# Shaping an antibody against an AlpA family regulator

The target was an AlpA family transcriptional regulator from Pseudomonadota: MQSQPVTLIRRVELQRRVGLSKSAIYDRLDPKSTRHDPSFPRPVSLGGGRAVGFLEHEVDAYIAALVEASRAAA

The starting binder was this antibody Fv: VH: QVQLQQSGPGLVKPSGTLSLTCAVSGASISSLLYWSWVRQSPGRGLEWIGGINHEGNAVYSPSLKSRVTMSVDQPKNQFSLHLTSVTAADTAVYYCARLGPFKSYWGQGTLVTVSS VL: DIQLTQSPSSLSVSVGDRVTITCRASQAINKYLAWYQQKPGKAPKLLLYAASYLQSGVPSRFSGSGSGTDFTLTISSLQPEDFATYYCQHTLGRGFFGGGTKVEIK

Folding the sequences together gives this model.
Amino acid sequence: MQSQPVTLIRRVELQRRVGLSKSAIYDRLDPKSTRHDPSFPRPVSLGGGRAVGFLEHEVDAYIAALVEASRAAA
Amino acid sequence: QVQLQQSGPGLVKPSGTLSLTCAVSGASISSLLYWSWVRQSPGRGLEWIGGINHEGNAVYSPSLKSRVTMSVDQPKNQFSLHLTSVTAADTAVYYCARLGPFKSYWGQGTLVTVSS
Amino acid sequence: DIQLTQSPSSLSVSVGDRVTITCRASQAINKYLAWYQQKPGKAPKLLLYAASYLQSGVPSRFSGSGSGTDFTLTISSLQPEDFATYYCQHTLGRGFFGGGTKVEIK
Repeated sequence: MQSQPVTLIRRVELQRRVGLSKSAIYDRLDPKSTRHDPSFPRPVSLGGGRAVGFLEHEVDAYIAALVEASRAAA
Repeated sequence: QVQLQQSGPGLVKPSGTLSLTCAVSGASISSLLYWSWVRQSPGRGLEWIGGINHEGNAVYSPSLKSRVTMSVDQPKNQFSLHLTSVTAADTAVYYCARLGPFKSYWGQGTLVTVSS
Repeated sequence: DIQLTQSPSSLSVSVGDRVTITCRASQAINKYLAWYQQKPGKAPKLLLYAASYLQSGVPSRFSGSGSGTDFTLTISSLQPEDFATYYCQHTLGRGFFGGGTKVEIK
């Protein structure tokens, strides 16, 4: 297998896709938060600065998992 | 450095109840995704028992659902497994786990033996 | 409910062999399938997720493919540390596992 294409999305697009505010995303990423989620997509550094992106395939997988978990409870 | 630490007895009498607890550190139990129990008996593969979210909503394996319950204790950041009416067929290593879509976390495993 | 059927149930192979393990889902699951490796006395270790993405630290000799119902794990050149049991698992909501494939020394 060669390489899989990898697309990065920025926090604003992540917010739009998951329907969460900036602070809600921070809470899910912060290991000290009472809302920390170890399954939440992890940020990736975009070249040595403070800029981060998120792997689109991880975001897609997270959303799919949320939908399945919500539907499985029925 | 998410860690899942299991506790509970390793010996249960036939017809009794198997009870195990998983303490979560480095992450909050408060999550929409499930916290799971998985077991593995000798000569058999991995068997998903069920999962529970932070609100106490549980989904159980169809083969076990008549005998299994799970609970969550948000203040203690823990979740638990109860399996009733056990027989020798329930002898297995039991794992708690967080089975995420791109990363998983596993407890250390607990051998539970069902014996007189 | 989704059932996962792995084949073969066991393989007897030599170091350097190419190993192929298949997993078939009873209904389409997109690409949301994981592969785990388990050695005796240890918890399972995630190798691949979403059919083809390697977990951090997993050697590149491991690869995965498939979408929908038919999935494949490949080890391009088996190493001594790769003798283990391998499981597929549907990664959404409920953690159903395949029956496993034991890869053992010939």

H: and L: mark the binder's heavy and light chains, each numbered sequentially, and residues without a prefix belong to the target. All structures and binding effects were computed, not measured, and may be mistaken.

The site had two main parts. One was a target loop, where H:S28 held T34 and H36, and H:R98 formed a salt bridge with D37. The other was an alanine-rich helix, met along its length by L:Y49, H:P101, H:L33 and H:Y34. H:F102 lay between loop and helix.

## The helix face and the neighbouring loop

In the starting binder, H:Y34→A + H:Y105→L was predicted to reduce binding. H:Y34 had rested on A69 and hydrogen-bonded to its backbone, and alanine did neither. Leucine at H:105 still reached P38, so the missing ring at H:34 seemed the likelier cause.

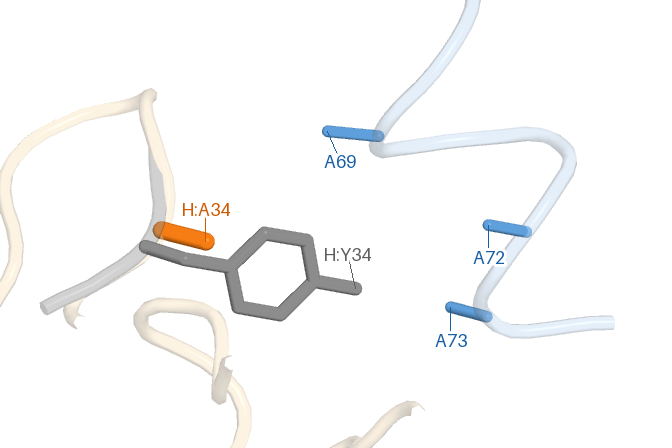
H:Y34→A beside A69, A72 and A73, with the old side chain gray, the new one orange and target residues blue. Dashes in these pictures mark polar contacts in a single prediction; the discussion ignores those that don't recur across predictions.

H:S28→D + H:S30→T + H:Y34→A likely made a looser binder than the start. The hold on A69 vanished again, and H:V59 left A72. Aspartate at H:28 gave up the hydrogen bonds to T34 and H36, while H:30 only grazed T34 either way. Both loop and helix lost contacts, so the blame could not be divided.

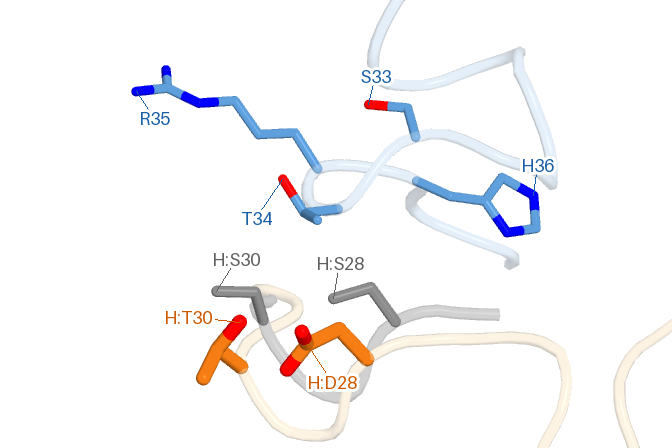
H:S28→D + H:S30→T along the target loop from S33 to H36.

The variant L:Y32→L + L:G93→W came out as affinity-lowering in the prediction. Tryptophan covered E68, A69 and A72, far more surface than glycine could. But leucine lost the tyrosine's contact with A61, L:L92 left A64, and H:Y34 lost its hydrogen bond. The added bulk may have unsettled its neighbours.

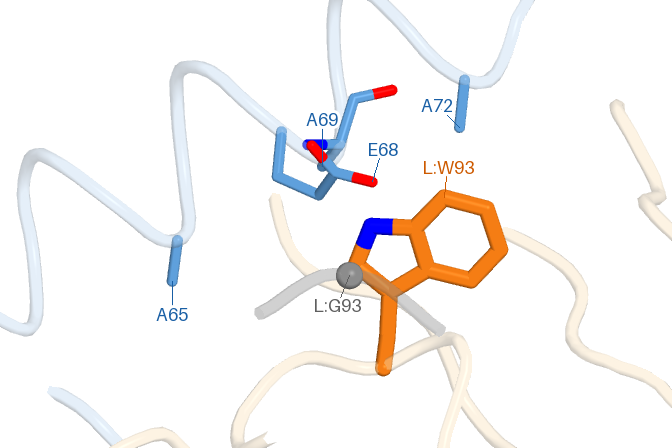
L:G93→W facing A65, E68, A69 and A72.

With H:A27→S + H:S28→H, affinity was expected to increase. Serine kept the contact with P38 and added a hydrogen bond to H36. Histidine lay against S33 and T34, bonding to the S33 backbone in place of the earlier bonds. H:S30 gained a hydrogen bond to the H36 backbone, L:S52 gained one to Q4, and H:W35 met P38. This apparently outweighed the loss of the H:G26 bond to H36 and the H:L32 contact with L66, and the variant became the best design so far.

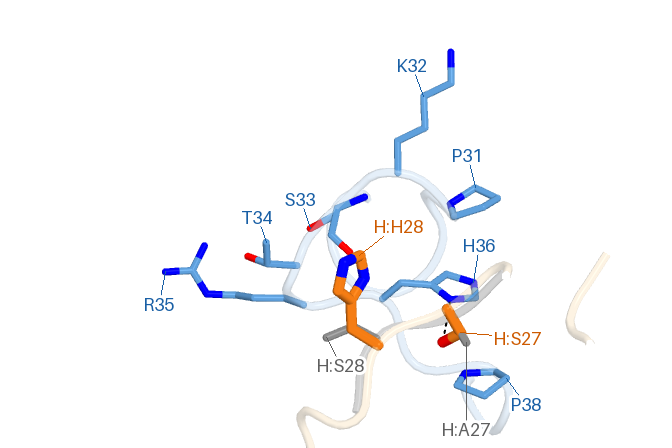
H:A27→S + H:S28→H with loop residues including S33, T34, H36 and P38.

## Around the first heavy-chain loop

In that new binder, H:G26→S + H:L33→M reduced predicted binding. Serine remained on the fringe of P31 and H36, and methionine touched Y62, A65 and L66 just as leucine had. The contacts did not explain the decline.

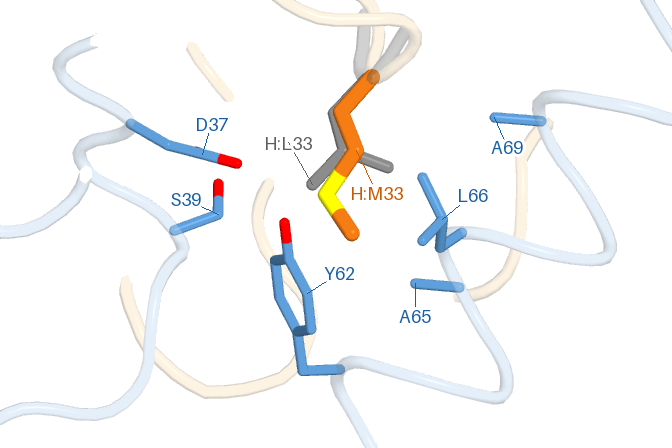
H:L33→M among target residues including Y62, A65 and L66.

H:G26→V + H:S31→Y likely loosened binding relative to the best design so far. Valine gained nothing, tyrosine lost the serine's faint touch on D37, and H:S30 no longer bonded to H36. The larger side chains may have shifted this binder loop without offering anything in return.

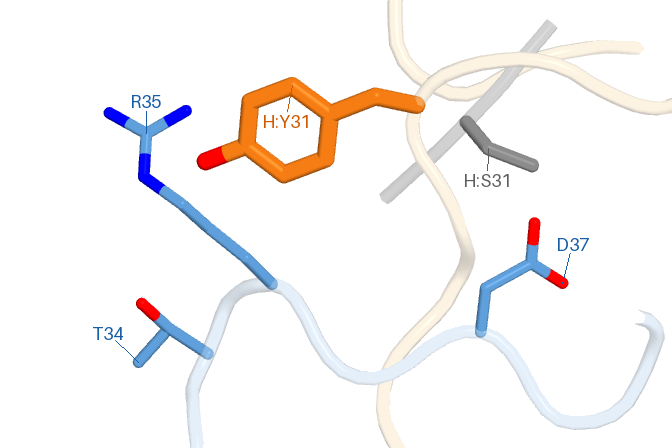
H:S31→Y near T34, R35 and D37.

The variant H:L33→A + H:Y34→F was modelled as strongly affinity-lowering. Phenylalanine kept A69 and added A72, but alanine lost hold of Y62, A65 and L66. The H:S30 bond to H36, the H:W35 contact with P38 and the L:Y49 bond to H57 went too. Uncovering the hydrophobic patch beneath H:L33 was the most plausible cause.

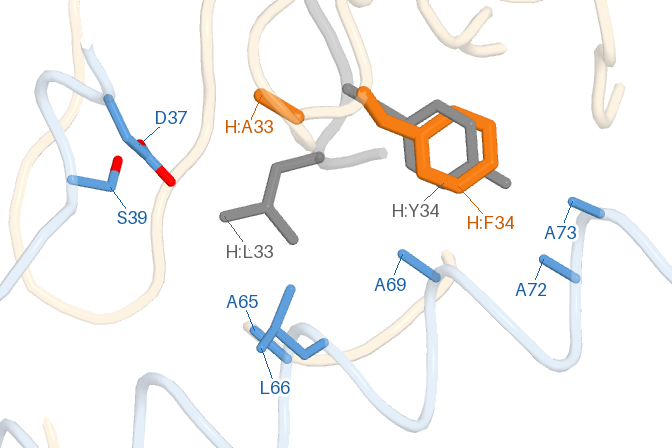
H:L33→A + H:Y34→F against helix residues A65, L66, A69, A72 and A73.

## The polar contacts at H57 and D37

With H:S31→T + L:Y49→H, affinity was expected to stay about the same. Threonine settled more closely on D37. Histidine lost the tyrosine's hydrogen bonds to H57 and E58, and L:S52 lost its bond to Q4. Gain and loss may have cancelled, or those bonds mattered little. Neither substitution was kept.

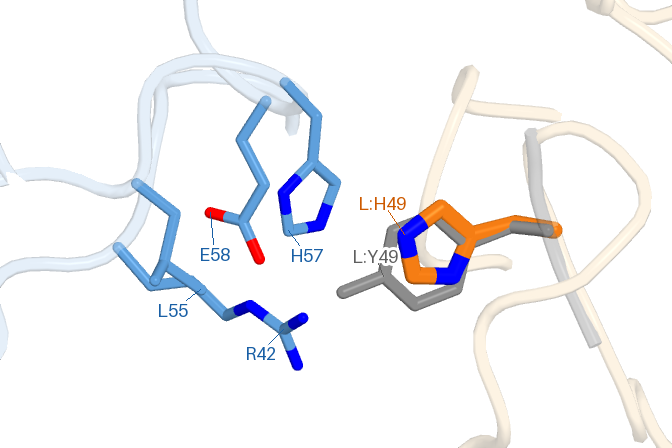
L:Y49→H beside R42, L55, H57 and E58.

In the same binder, H:S27→M + H:R98→L was computed to weaken binding. Methionine still lay on H36 and P38, but without the serine's hydrogen bond. Leucine exchanged the arginine's salt bridge to D37 and bond to S39 for simple contact with P38. H:L32 regained L66, while H:H28 lost its S33 bond and H:L33 left Y62. Hydrophobic side chains seemed poor replacements for polar partners of this loop.

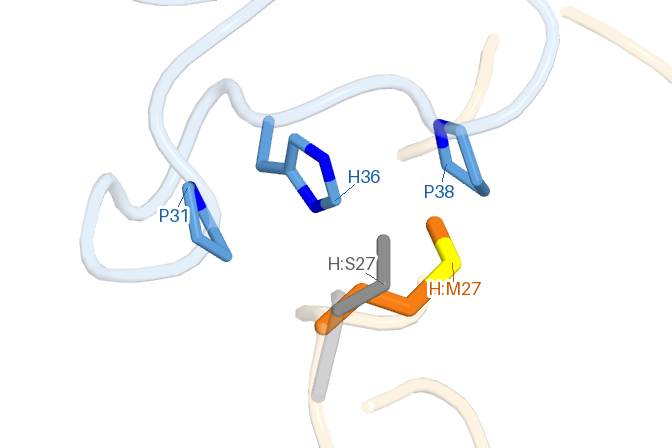
H:S27→M next to P31, H36 and P38.

## Along the helix and at its ends

H:Y34→D + H:P101→S likely made a far looser binder. Tyrosine had covered A69, and proline had sat on A61 and A65. The variant could not be placed reliably on the target, so its contacts were unknown. Charged or polar groups would, however, find little on these alanines to repay the cost of shedding water.

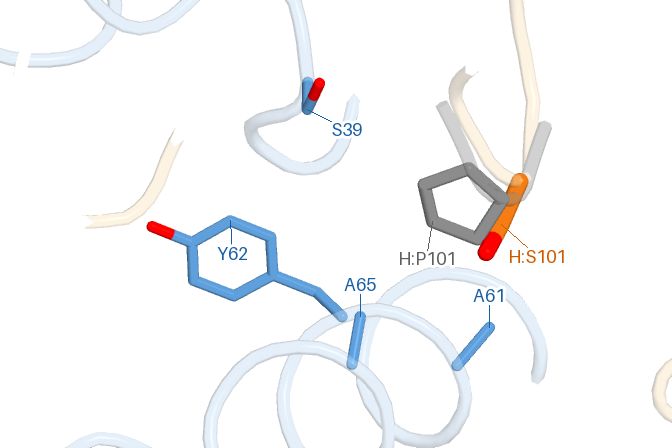
H:P101→S, laid onto the earlier design's pose, near S39, A61, Y62 and A65.

The variant H:Y34→F + L:Y53→W was predicted to be affinity-enhancing. By this stage H:Y34 no longer bonded to A69, so its hydroxyl was probably dispensable, and phenylalanine reached both A69 and A72. At the helix's other end, tryptophan kept Q4 and H57 and added V6. Either ring could have supplied the gain, and both were carried forward.

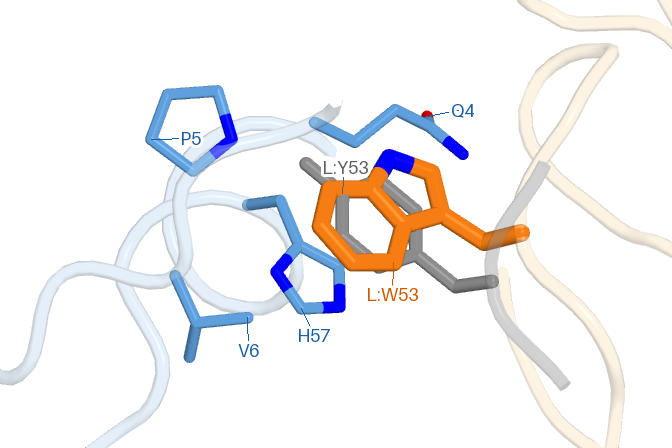
L:Y53→W with Q4, P5, V6 and H57.

On adding H:G26→N + H:N57→R + L:L92→S, expected affinity rose. Arginine lay against A73, which the shorter asparagine had only brushed. Serine kept E68 but released A64 and A65, and H:26 stayed peripheral. Meanwhile H:F34 extended to A73 and H:V2 met P38. Fuller coverage of the helix end may have helped, though no substitution was tested alone. This became the best design so far.

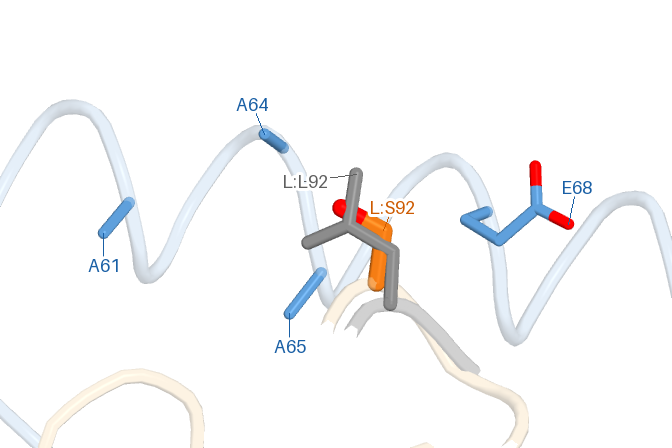
L:L92→S opposite A61, A64, A65 and E68.

## The centre of the interface

In this binder, H:R57→G + H:R98→H + H:P101→W sharply reduced predicted binding. The old residues had engaged A73, the D37 and S39 pair, and A61 and A65, respectively, and no dependable model of the new complex emerged. Histidine, shorter and mostly uncharged, probably could not sustain the salt bridge, and tryptophan may have been too large for the proline's place.

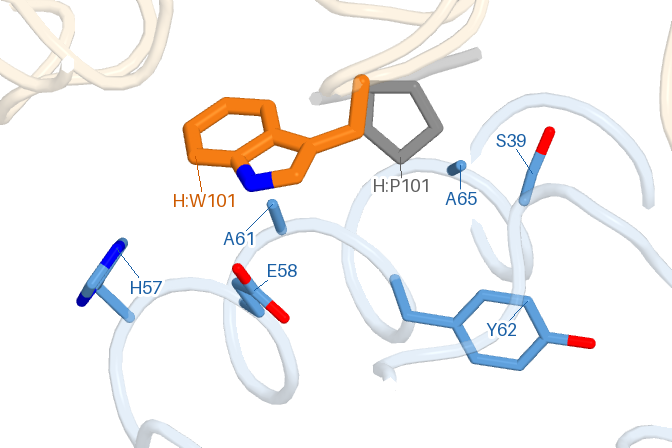
H:P101→W amid target residues including E58, A61, Y62 and A65.

H:P101→M + H:F102→N + L:S92→H likely left the binder much looser. Again its position was too uncertain to read contacts from. Proline had met the helix, serine had touched E68, and phenylalanine had spanned S39, F40, P41 and E58. Losing both a rigid proline and a broad ring plausibly undermined the third heavy-chain loop.

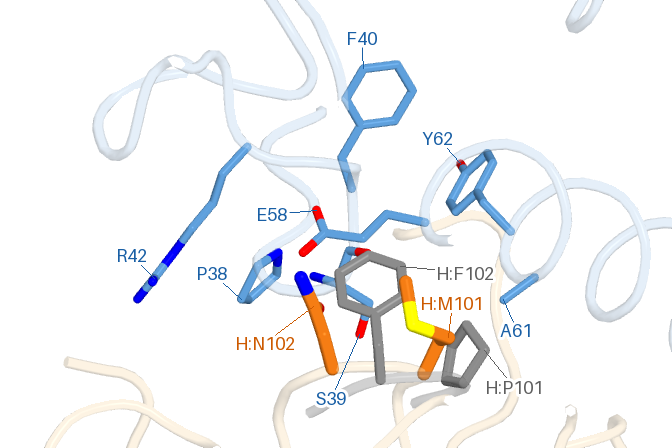
H:P101→M + H:F102→N with target residues including S39, F40, E58 and A61.

The variant H:L33→V + H:V59→P + L:S92→G was computed to be strongly affinity-lowering. Valine touched D37 instead of Y62, A65 and L66, while proline and glycine only skimmed A72 and E68, respectively. The H:H28 bond moved from S33 to K32, H:S27 left P38, and H:S30 lost its bond to R35. New light-chain contacts with Q2 did not appear to compensate. As with alanine, a shorter side chain at H:33 accompanied a large decline.

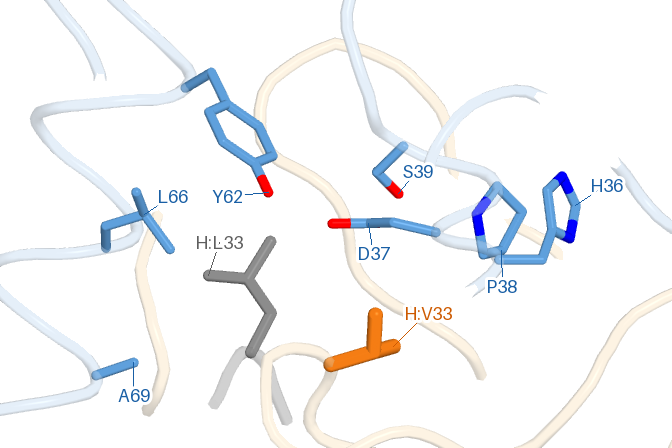
H:L33→V with target residues including D37, Y62 and L66.

## The light-chain rim near A65

With H:E55→N + L:T91→L, affinity probably stayed put. Neither residue at H:55 held the target, and L:91 remained at the edge of A65. H:F102 lost its contact with F40 at no evident cost. The pair was not adopted.

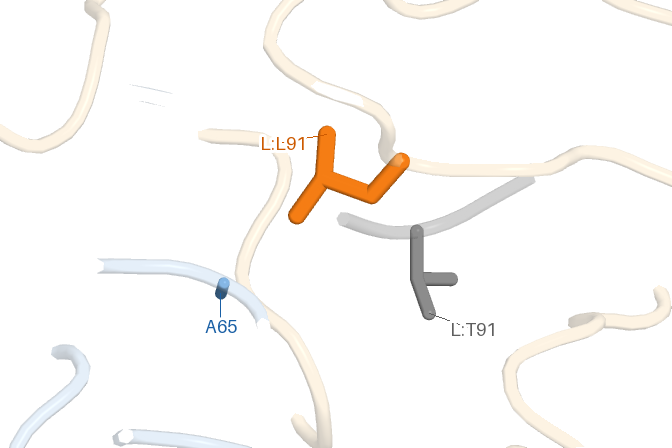
L:T91→L beside A65.

In the same binder, L:N30→S + L:T91→L left predicted binding essentially unchanged. L:30 made no lasting contact before or after. This time leucine did rest on A65, and H:P101 gained Y62, while H:F102 again lost F40. These small exchanges seemed to balance, and the variant was not kept.

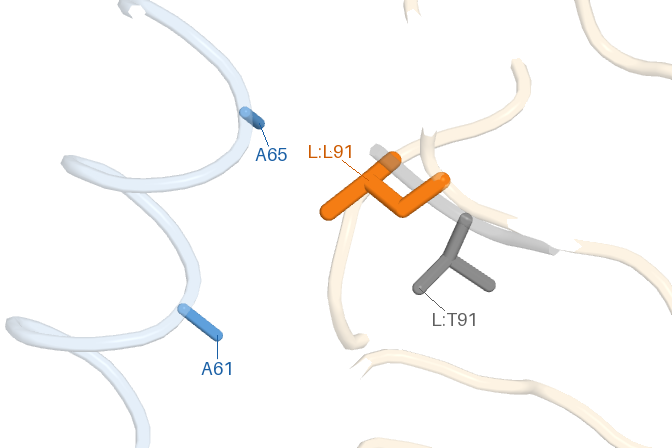
L:T91→L with A61 and A65.

## What the target wants from a binder

The best design overall carried H:G26→N + H:A27→S + H:S28→H + H:Y34→F + H:N57→R + L:Y53→W + L:L92→S. Its interface was modelled with confidence, and it was predicted to bind far better than the start.

Its sequence was: VH: QVQLQQSGPGLVKPSGTLSLTCAVSNSHISSLLFWSWVRQSPGRGLEWIGGINHEGRAVYSPSLKSRVTMSVDQPKNQFSLHLTSVTAADTAVYYCARLGPFKSYWGQGTLVTVSS VL: DIQLTQSPSSLSVSVGDRVTITCRASQAINKYLAWYQQKPGKAPKLLLYAASWLQSGVPSRFSGSGSGTDFTLTISSLQPEDFATYYCQHTSGRGFFGGGTKVEIK

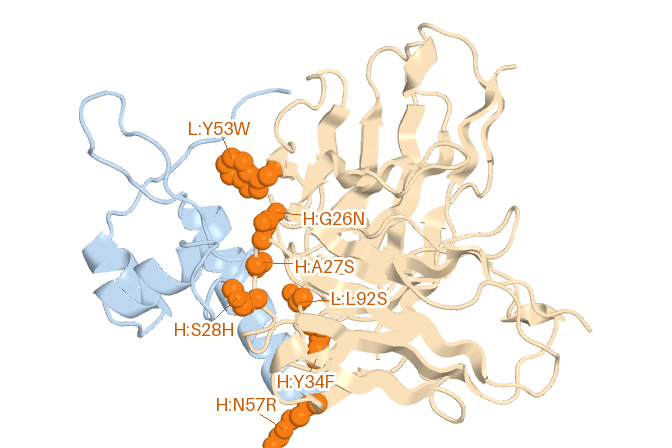
The final complex, with the target pale blue, the binder pale orange and side chains that differ from the start as orange spheres.

Along the helix, the predictions favored close-fitting hydrophobic side chains: leucine at H:33 on Y62, A65 and L66, an aromatic ring at H:34 over A69, and proline at H:101 next to phenylalanine at H:102. At the two ends, they favored designs with tryptophan at L:53 and a long arginine at H:57.

At the target loop, they favored polar partners: serine at H:27, histidine at H:28, serine at H:30 for the target backbone, and arginine at H:98 for D37 and S39. H:55, L:30 and L:91 tolerated the changes tried.

Because substitutions always came in groups, each single preference remained an inference. Taken together, the predictions argued against shortening H:33, stripping the ring from H:34, replacing H:R98, H:P101 or H:F102, and adding bulk at the expense of established contacts.